# Reading a Nanobody Interface, One Mutation at a Time

The target is Regulator of microtubule dynamics protein 1 from Phytophthora, or possibly one domain of it. Every structure and every binding outcome here is computed; none is measured.

Target sequence: MVSAEALQVDELNNDITFDRRELLNKLKEMHAAHPEDIGVIWRLTRACYDVSNLKATSDNEKKNLIYDAHDIIKKALDLTQDNAEVHNW

Starting nanobody, numbered sequentially along the chain: QVQLQESGGGLVQAGGSLRLSCAASGSISSIDAMGWYRQAPGKEREFVAGILFDGFPYYADSVKGRFTISRDNAKNTVYLQMNSLKPEDTAVYYCAVGTFEQFLFFGRPGAKVDYWGQGTQVTVSS

Modelled complex:
């Protein structure tokens, strides 16, 4: 389900002038409020990759962001596997 | 429009190895996720392995530790190294491509992907 917040995030993501670190921070807040929302999770992960690719991002921060992205993905995959019964209805 | 061409299937004895390849071509700017599914006779197509654009892999429990997925982004090609093969691995193997969001659902029944390959037969004897 796509929330009003998710639609706003997608508009900000499409705006190449919007600060990628601000987008990441907004998605961290959304994830804290909705920790099992897959729509938030994949957008948060994309934001981690985007910040990791910024020229200003240090090598150490890039490593941390990629580690965080992979950790989030692993948790998301566990969630989607735990909900396999939903598709049998 | 994207075309997927699998190769590398064949007949092998139990305990053996095979390496599958799948090249994507056509009108694509980039591919977020690639993966492999398989379908045995009389069974539903099931997820085998998937891989994200940066090389992050995800495996079905039944193949963990035996199969390794990899990709070459310059060639838009995904590979599946299959080791310690069992008769239960006998199936037609299908290449798949999709989005980042779809990647998170590759392991669920009824997963949606953007494109499927034609399939390559893998047969593991006795």
């Amino acid at each position: 389900m796509v929330s009003a917040e998710a639609l706003q995030v997608d508009e900000l993501n499409n705006d190449i002038t919007f600060d990628r670190r601000e987008l990441l921070n907004k998605l961290k807040e959304m994830h804290a409020a909705h920790p099992e929302d897959i729509g938030v999770i994949w957008r948060l992960t994309r934001a981690c990759y985007d910040v990791s690719n910024l020229k200003a991002t240090s090598d150490n921060e890039k490593k941390n962001l990629i580690y965080d992205a992979h950790d989030i993905i692993k948790k998301a995959l566990d969630l989607t596997q735990d909900n396999a019964e939903v598709h049998n209805w | 429009q994207v075309q997927l061409q699998e190769s590398g299937g064949g007949l092998v004895q139990a305990g053996g190895s095979l390496r599958l390849s799948c090249a994507a071509s056509g009108s694509i700017s980039s591919i977020d996720a690639m993966g492999w599914y398989r379908q045995a006779p009389g069974k539903e197509r099931e997820f085998v392995a998937g891989i994200l654009f940066d090389g992050f892999p995800y495996y079905a429990d039944s193949v963990k530790g035996r199969f390794t997925i990899s990709r070459d982004n310059a060639k838009n090609t995904v590979y599946l190294q299959m080791n310690s093969l069992k008769p239960e691995d006998t199936a037609v193997y299908y290449c798949a491509v999709g989005t980042f969001e779809q990647f998170l659902f590759f392991g669920r029944p009824g997963a949606k992907v953007d494109y499927w390959g034609q399939g390559t037969q893998v047969t593991v004897s006795s």

## D to M at position 54, F to I at position 100, L to M at position 104

The starting design is our first baseline. In its CDR2, D54 hydrogen-bonds to target Y49 and H70 and also packs against Y49. In CDR3, F100 rests on target T45, R46, Y49 and I73, while L104 covers W42, A76 and L77, and its backbone hydrogen-bonds to T80. All three are now replaced by uncharged, greasy side chains. Compared with the baseline, does this candidate improve predicted binding?

Result: No, predicted binding declines sharply, and the baseline stands. The model finds no placement it trusts, so there are no new contacts to read. One likely factor is the loss of D54's charge beside polar target groups, but three mutations moved together and none can be singled out.

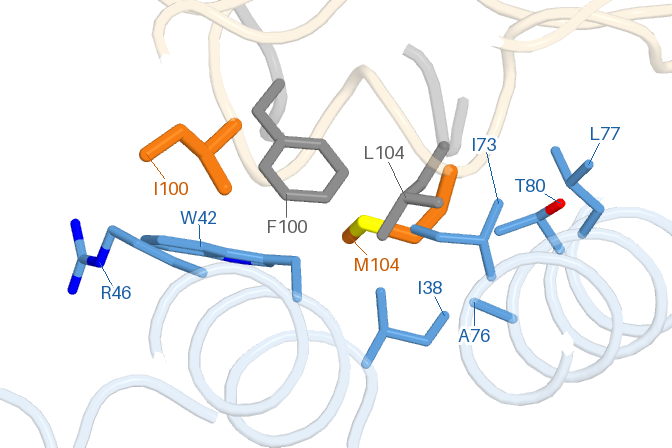
Close-up of L to M at position 104 and F to I at position 100, with the old side chains gray, the new ones orange and target residues I38, W42, R46, I73, A76, L77 and T80 blue. Here and below, any dashes link polar atoms that lie close in one sampled model; the text counts only contacts that most of the models share.

## F to Y at position 56

F56 sits in CDR2 and packs against target H70 and I73. Tyrosine keeps the aromatic ring and adds a hydroxyl. Would you keep this mutation or drop it?

Result: Drop it; binding is predicted to suffer badly. The baseline is unchanged, and the model offers no dependable pose. This mutation came alone, so the penalty belongs to it. Perhaps the added polar group is poorly accommodated near greasy I73.

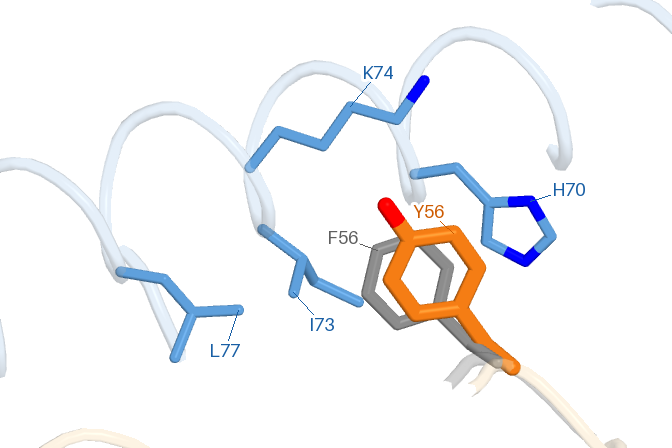
Close-up of F to Y at position 56, laid onto the earlier design's pose, with target residues H70, I73, K74 and L77.

## D to I at position 54, F to I at position 103, P to H at position 109

D54 again gives up its hydrogen bonds to target Y49 and H70, this time to isoleucine. In CDR3, F103 packs on target L77 and P109 on target A84; they become isoleucine and histidine. Good or bad for binding?

Result: Bad, and by a wide margin in the prediction. We stay with the baseline. The binding pose is too uncertain to give contacts. Isoleucine can neither carry aspartate's charge nor hydrogen-bond through its side chain, which may contribute, though the other two mutations could matter as well.

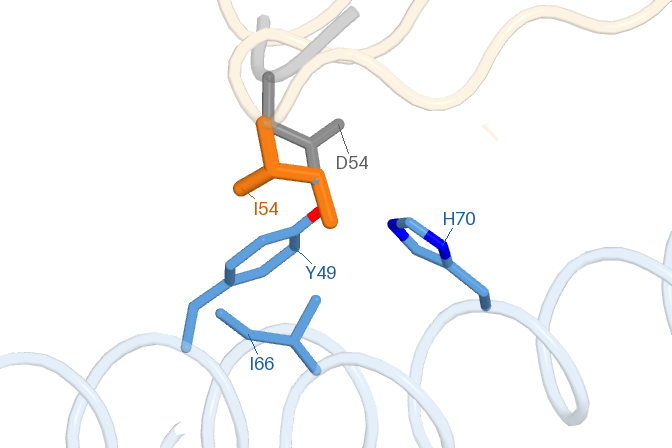
Close-up of D to I at position 54, with target residues Y49, I66 and H70.

## F to L at position 105, P to K at position 109, V to I at position 113

All three positions lie in CDR3. F105 packs on target I38 and T80, P109 on target A84, and V113 has no steady contact with the target. Has this candidate improved on the baseline?

Result: No, the computed binding is far weaker, so the baseline holds. No reliable interface emerges. Lysine brings a positive charge to a spot where proline met a small, greasy alanine, which is one possible cause. The group does not tell us whether leucine at 105 helps or hurts.

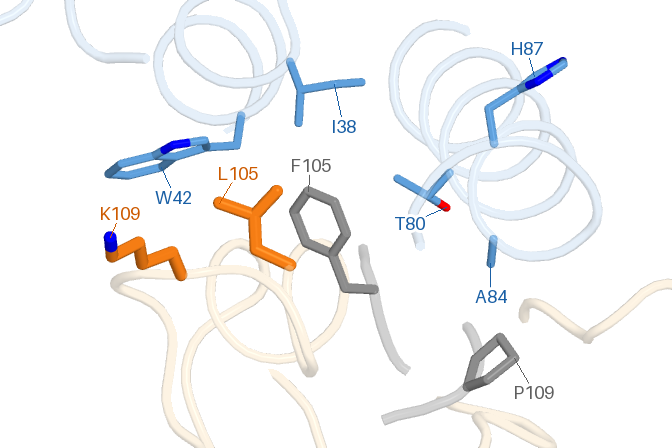
Close-up of F to L at position 105 and P to K at position 109, with target residues I38, W42, T80, A84 and H87.

## R to Y at position 108

R108, in CDR3, packs against target T80. Tyrosine swaps a long, positively charged side chain for a neutral aromatic one. Keep it or drop it?

Result: Drop it; the model expects a large loss of binding. The baseline remains, and no credible pose is left to inspect. With only one mutation made, position 108 is clearly sensitive. A bulky ring may simply be a poor stand-in for arginine's flexible, charged chain.

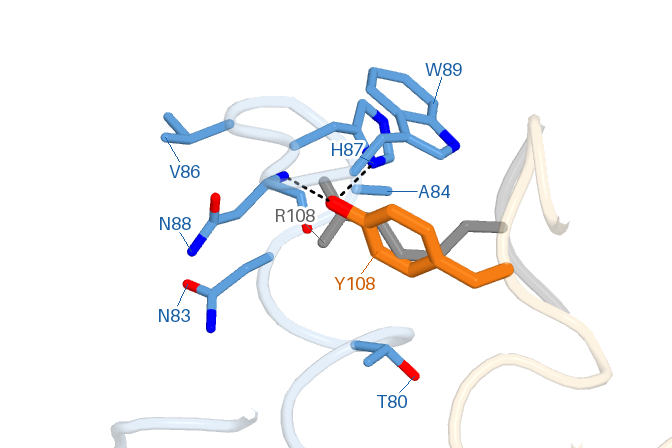
Close-up of R to Y at position 108, with target residues T80, N83, A84, V86, H87, N88 and W89.

## L to F at position 52, Y to H at position 58, E to F at position 101

In CDR2, L52 packs on target Y49, and Y58 packs on target L77 and Q81 while hydrogen-bonding to Q81. In CDR3, E101 both packs on and hydrogen-bonds to target W42. Is this trio good or bad for binding?

Result: Bad, with much weaker binding predicted. The baseline keeps its place. The new side chains cannot be positioned with confidence. Phenylalanine at 101 cannot replace glutamate's hydrogen bond, a plausible part of the loss, but the three effects are not separated.

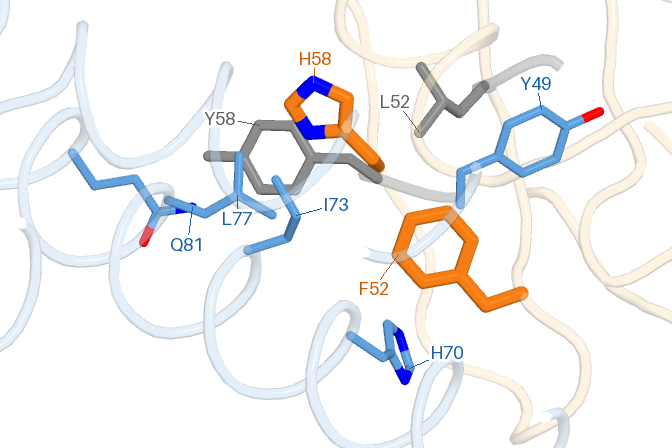
Close-up of Y to H at position 58 and L to F at position 52, with target residues Y49, H70, I73, L77 and Q81.

## F to H at position 56, L to W at position 104, G to A at position 107

F56 packs on target H70 and I73. L104 packs on target W42, A76 and L77, with its backbone hydrogen-bonding to T80. G107, in CDR3, makes only marginal contact with target Q81. Does this candidate beat the baseline?

Result: No, predicted binding falls a long way, and the baseline survives. The model cannot settle on an interface. Tryptophan is much larger than leucine and may not fit where L104 was held, but histidine at 56 is an equally open suspect.

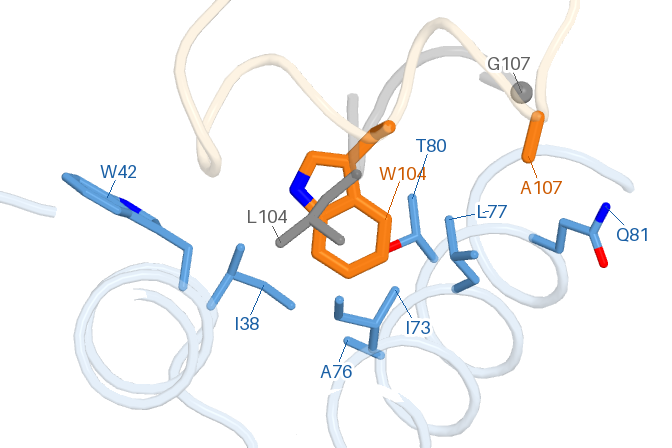
Close-up of L to W at position 104 and G to A at position 107, with target residues I38, W42, I73, A76, L77, T80 and Q81.

## L to Y at position 52, Y to F at position 58, E to R at position 101

L52 touches target Y49. Y58 packs on target L77 and Q81 and hydrogen-bonds to Q81, and phenylalanine there removes only the hydroxyl. E101, the hydrogen-bonding partner of target W42, reverses its charge. Would you keep this set?

Result: Drop it; binding is forecast to be far poorer. Our baseline does not move, and no trustworthy contacts replace the old ones. Phenylalanine's side chain cannot hydrogen-bond to Q81, so that lost link may be one cost among several.

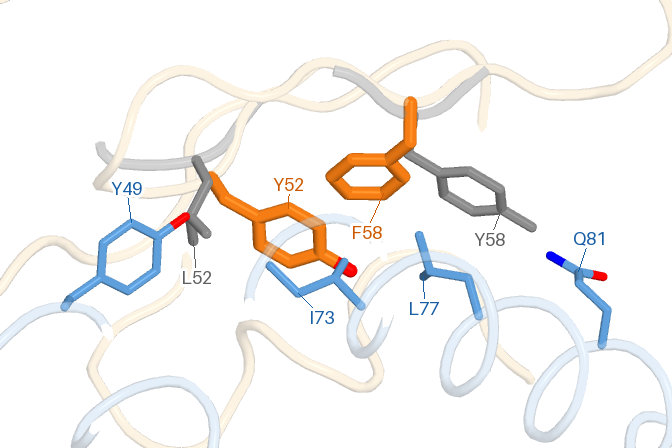
Close-up of Y to F at position 58 and L to Y at position 52, laid onto the earlier design's pose, with target residues Y49, I73, L77 and Q81.

## F to I at position 53, F to L at position 56, Y to W at position 58

This candidate works entirely in CDR2. F53 packs on target Y49, F56 on target H70 and I73, and Y58 on target L77 and Q81, with a hydrogen bond to Q81. Good or bad?

Result: Bad; the calculated drop is large. The baseline carries on. Again the modelled pose is not firm enough to interpret. Two aromatic rings give way to aliphatic side chains, so lost ring contacts with Y49 and H70 may contribute, without any one mutation being to blame.

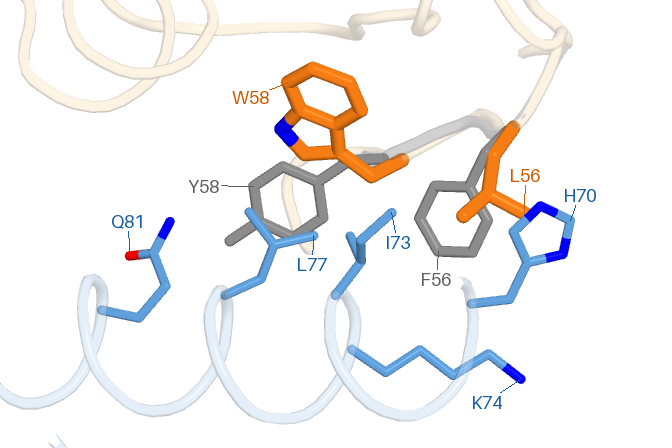
Close-up of Y to W at position 58 and F to L at position 56, laid onto the earlier design's pose, with target residues H70, I73, K74, L77 and Q81.

## F to Y at position 53, Y to A at position 58, F to P at position 105

F53 packs on target Y49. Y58 packs on target L77 and Q81 and hydrogen-bonds to Q81. F105 packs on target I38 and T80. Is binding better than the baseline's?

Result: No, it is predicted to be much worse, and the baseline stays. There is no secure pose. Alanine is too small to reproduce tyrosine's packing, and it has no side-chain hydrogen bond to offer; that may account for some of the decline, but not provably for all of it.

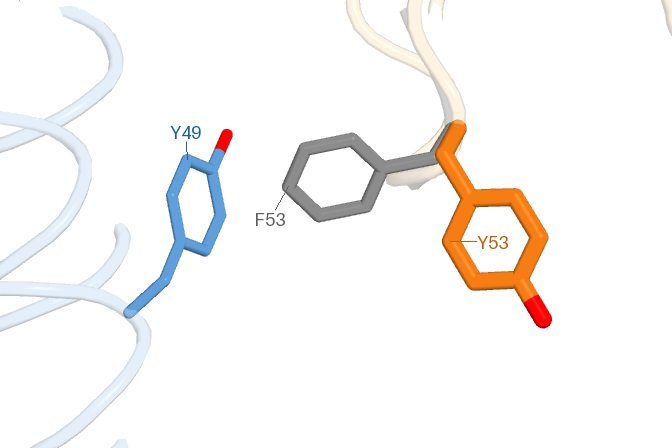
Close-up of F to Y at position 53, laid onto the earlier design's pose, with target residue Y49.

## L to T at position 52, Y to V at position 58, R to K at position 108

L52 packs on target Y49, Y58 on target L77 and Q81 with its hydrogen bond to Q81, and R108 on target T80. Lysine preserves the positive charge at 108. Keep or drop?

Result: Drop it; the predicted loss is severe. We return to the baseline, with no confident arrangement to describe. Valine cannot hydrogen-bond through its side chain as Y58 did, a possible contributor. Whether lysine alone would be tolerated remains unknown.

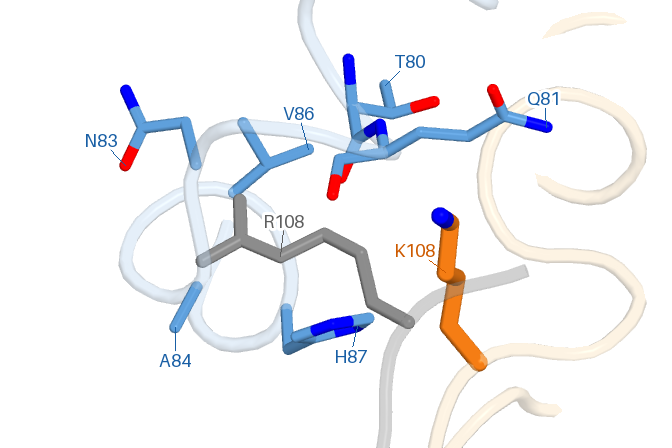
Close-up of R to K at position 108, with target residues T80, Q81, N83, A84, V86 and H87.

## D to S at position 54

Here position 54 changes by itself. D54 hydrogen-bonds to target Y49 and H70 and packs on Y49. Serine is polar too, but smaller and uncharged. Good or bad for binding?

Result: Bad, and the predicted fall is large. The baseline is retained, and the pose cannot be trusted. Since nothing else changed, aspartate itself matters here. Polarity alone seems not to be enough; the negative charge probably helps.

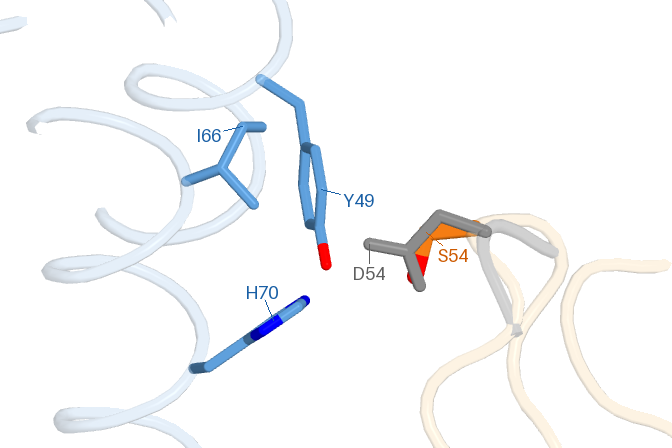
Close-up of D to S at position 54, laid onto the earlier design's pose, with target residues Y49, I66 and H70.

## L to Y at position 52, F to H at position 56, P to L at position 109

L52 packs on target Y49, F56 on target H70 and I73, and P109 on target A84. Does this candidate bind better than the baseline?

Result: No, modelled binding is far weaker, and the baseline stands. No dependable contacts appear. Histidine is more polar than phenylalanine and may suit I73 less well, but its two companions prevent a firm verdict.

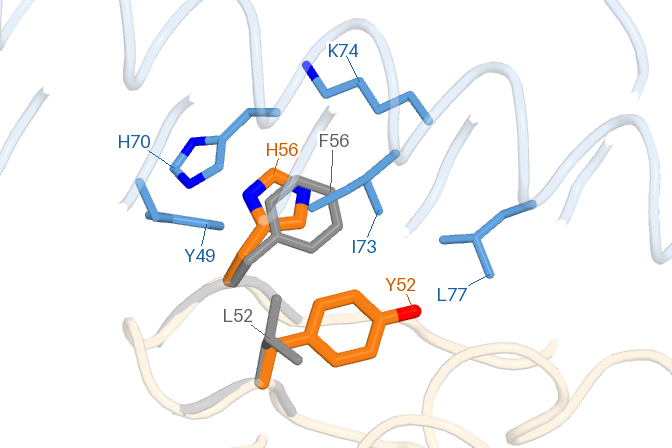
Close-up of F to H at position 56 and L to Y at position 52, laid onto the earlier design's pose, with target residues Y49, H70, I73, K74 and L77.

## Y to N at position 58, F to L at position 100, G to S at position 107

Y58 packs on target L77 and Q81 and hydrogen-bonds to Q81. F100 packs on target T45, R46, Y49 and I73. G107 hardly meets Q81. Would you keep these three mutations?

Result: Keep them; predicted binding improves, and this candidate becomes the baseline. N58 still packs on L77 and hydrogen-bonds to Q81. L100 now packs on W42, T45 and R46, giving up Y49 and I73. S107 packs on Q81. The smaller side chains may fit together better, but the gain belongs to the group.

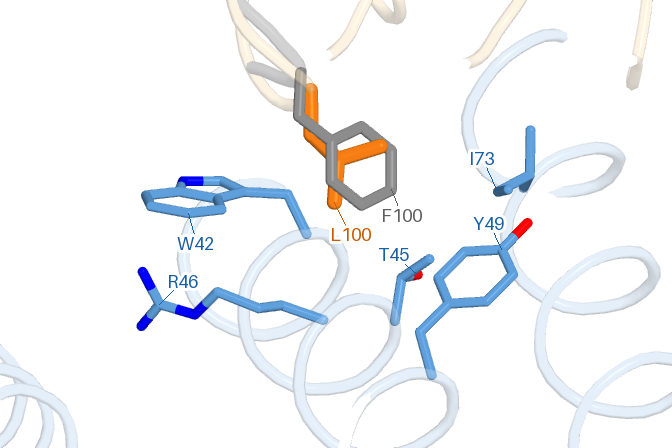
Close-up of F to L at position 100, with target residues W42, T45, R46, Y49 and I73.

## D to Q at position 54, E to R at position 101, S to R at position 107

In the new baseline, D54 hydrogen-bonds to target Y49 and H70 and packs on Y49, E101 packs on W42, and S107 packs on Q81. Good or bad?

Result: Bad; binding is predicted to be plainly worse, so the baseline is kept. This time the contacts can be read. Q54 still packs on Y49 but loses both hydrogen bonds, and F53 lets go of Y49. R101 stays on W42. R107 gains a hydrogen bond to Q81, F56 reaches L77, and R108 reaches A84. The loss of aspartate's charge and hydrogen bonds may outweigh these gains, though the mutations are not separated.

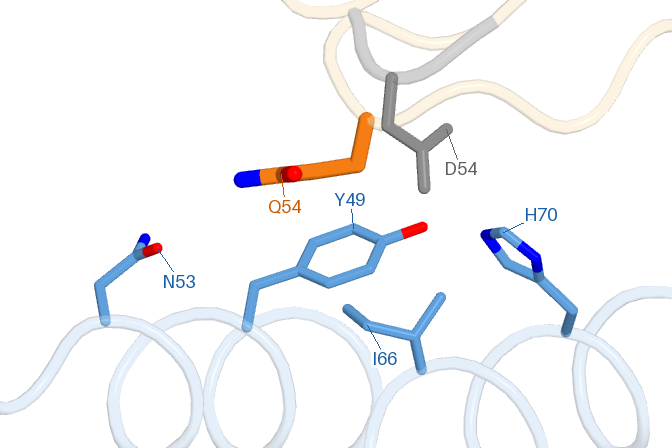
Close-up of D to Q at position 54, with target residues Y49, N53, I66 and H70.

## L to K at position 100

L100 packs on target W42, T45 and R46. Lysine puts a positive charge there. Compared with the baseline, has binding improved?

Result: No, the model predicts a steep decline, and the baseline stays. No convincing pose survives. This single mutation carries the whole penalty. Lysine's charge probably sits badly beside W42 and the like-charged R46.

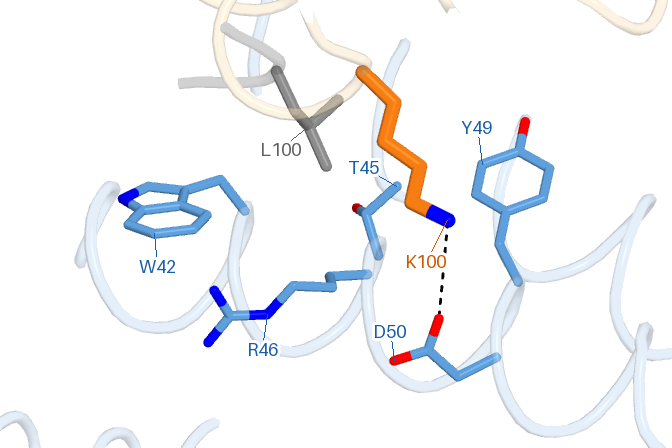
Close-up of L to K at position 100, with target residues W42, T45, R46, Y49 and D50.

## F to L at position 105

F105 packs on target I38 and T80. Leucine at this position appeared earlier in a group; now it stands alone, on the newer baseline. Keep it or drop it?

Result: Keep it; binding is predicted to improve, and this candidate is the new baseline. L105 still packs on I38 and T80, while neighboring L104 adds a contact with I73. A smaller greasy side chain may let the loop settle better, but so small a change in contacts does not fully explain the gain.

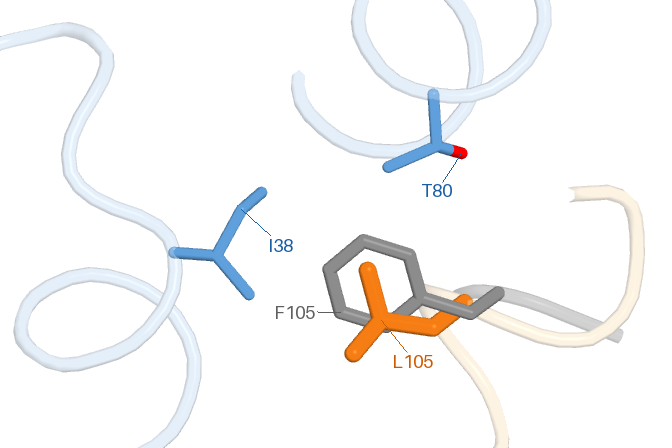
Close-up of F to L at position 105, with target residues I38 and T80.

## The overall best

The best design carries N58, L100, L105 and S107, and its predicted binding is far better than the starting design's.

Final design sequence: QVQLQESGGGLVQAGGSLRLSCAASGSISSIDAMGWYRQAPGKEREFVAGILFDGFPNYADSVKGRFTISRDNAKNTVYLQMNSLKPEDTAVYYCAVGTLEQFLLFSRPGAKVDYWGQGTQVTVSS

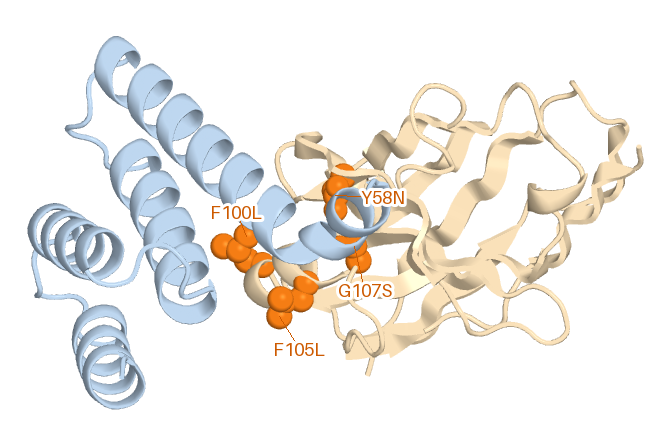
The whole final complex, with the target pale blue, the binder pale orange and the side chains that differ from the start shown as orange spheres.

## What this target wants from a binder

The predictions favor a largely greasy CDR3 surface. Leucine at 100 meets target W42, T45 and R46; lysine there, tested alone, is strongly disfavored. Leucine at 105 meets I38 and T80, and it beats phenylalanine when isolated on the improved design. Leucine at 104 covers W42, I73 and A76, while its backbone hydrogen-bonds to T80. Methionine and tryptophan failed there, but only in company.

CDR2 needs more specific chemistry. Keep aspartate at 54, which hydrogen-bonds to Y49 and H70: serine alone is heavily penalized, and methionine, isoleucine and glutamine all appear in losing groups. Keep phenylalanine at 56, against H70, I73 and K74, since even the added hydroxyl of tyrosine is costly. Phenylalanine at 53, on Y49, is also the safer choice, though its replacements were never tested alone.

Around the edge, small polar side chains look promising: asparagine at 58, near L77, and serine at 107, on Q81. Their benefit arrived together with leucine at 100, so it remains shared. Arginine at 108, on T80, should not become tyrosine; lysine is unresolved. Glutamate at 101, on W42, is best left in place, with the caution that phenylalanine and arginine were tried only in groups.

Above all, avoid positive charge at 100, and avoid giving up the acid at 54.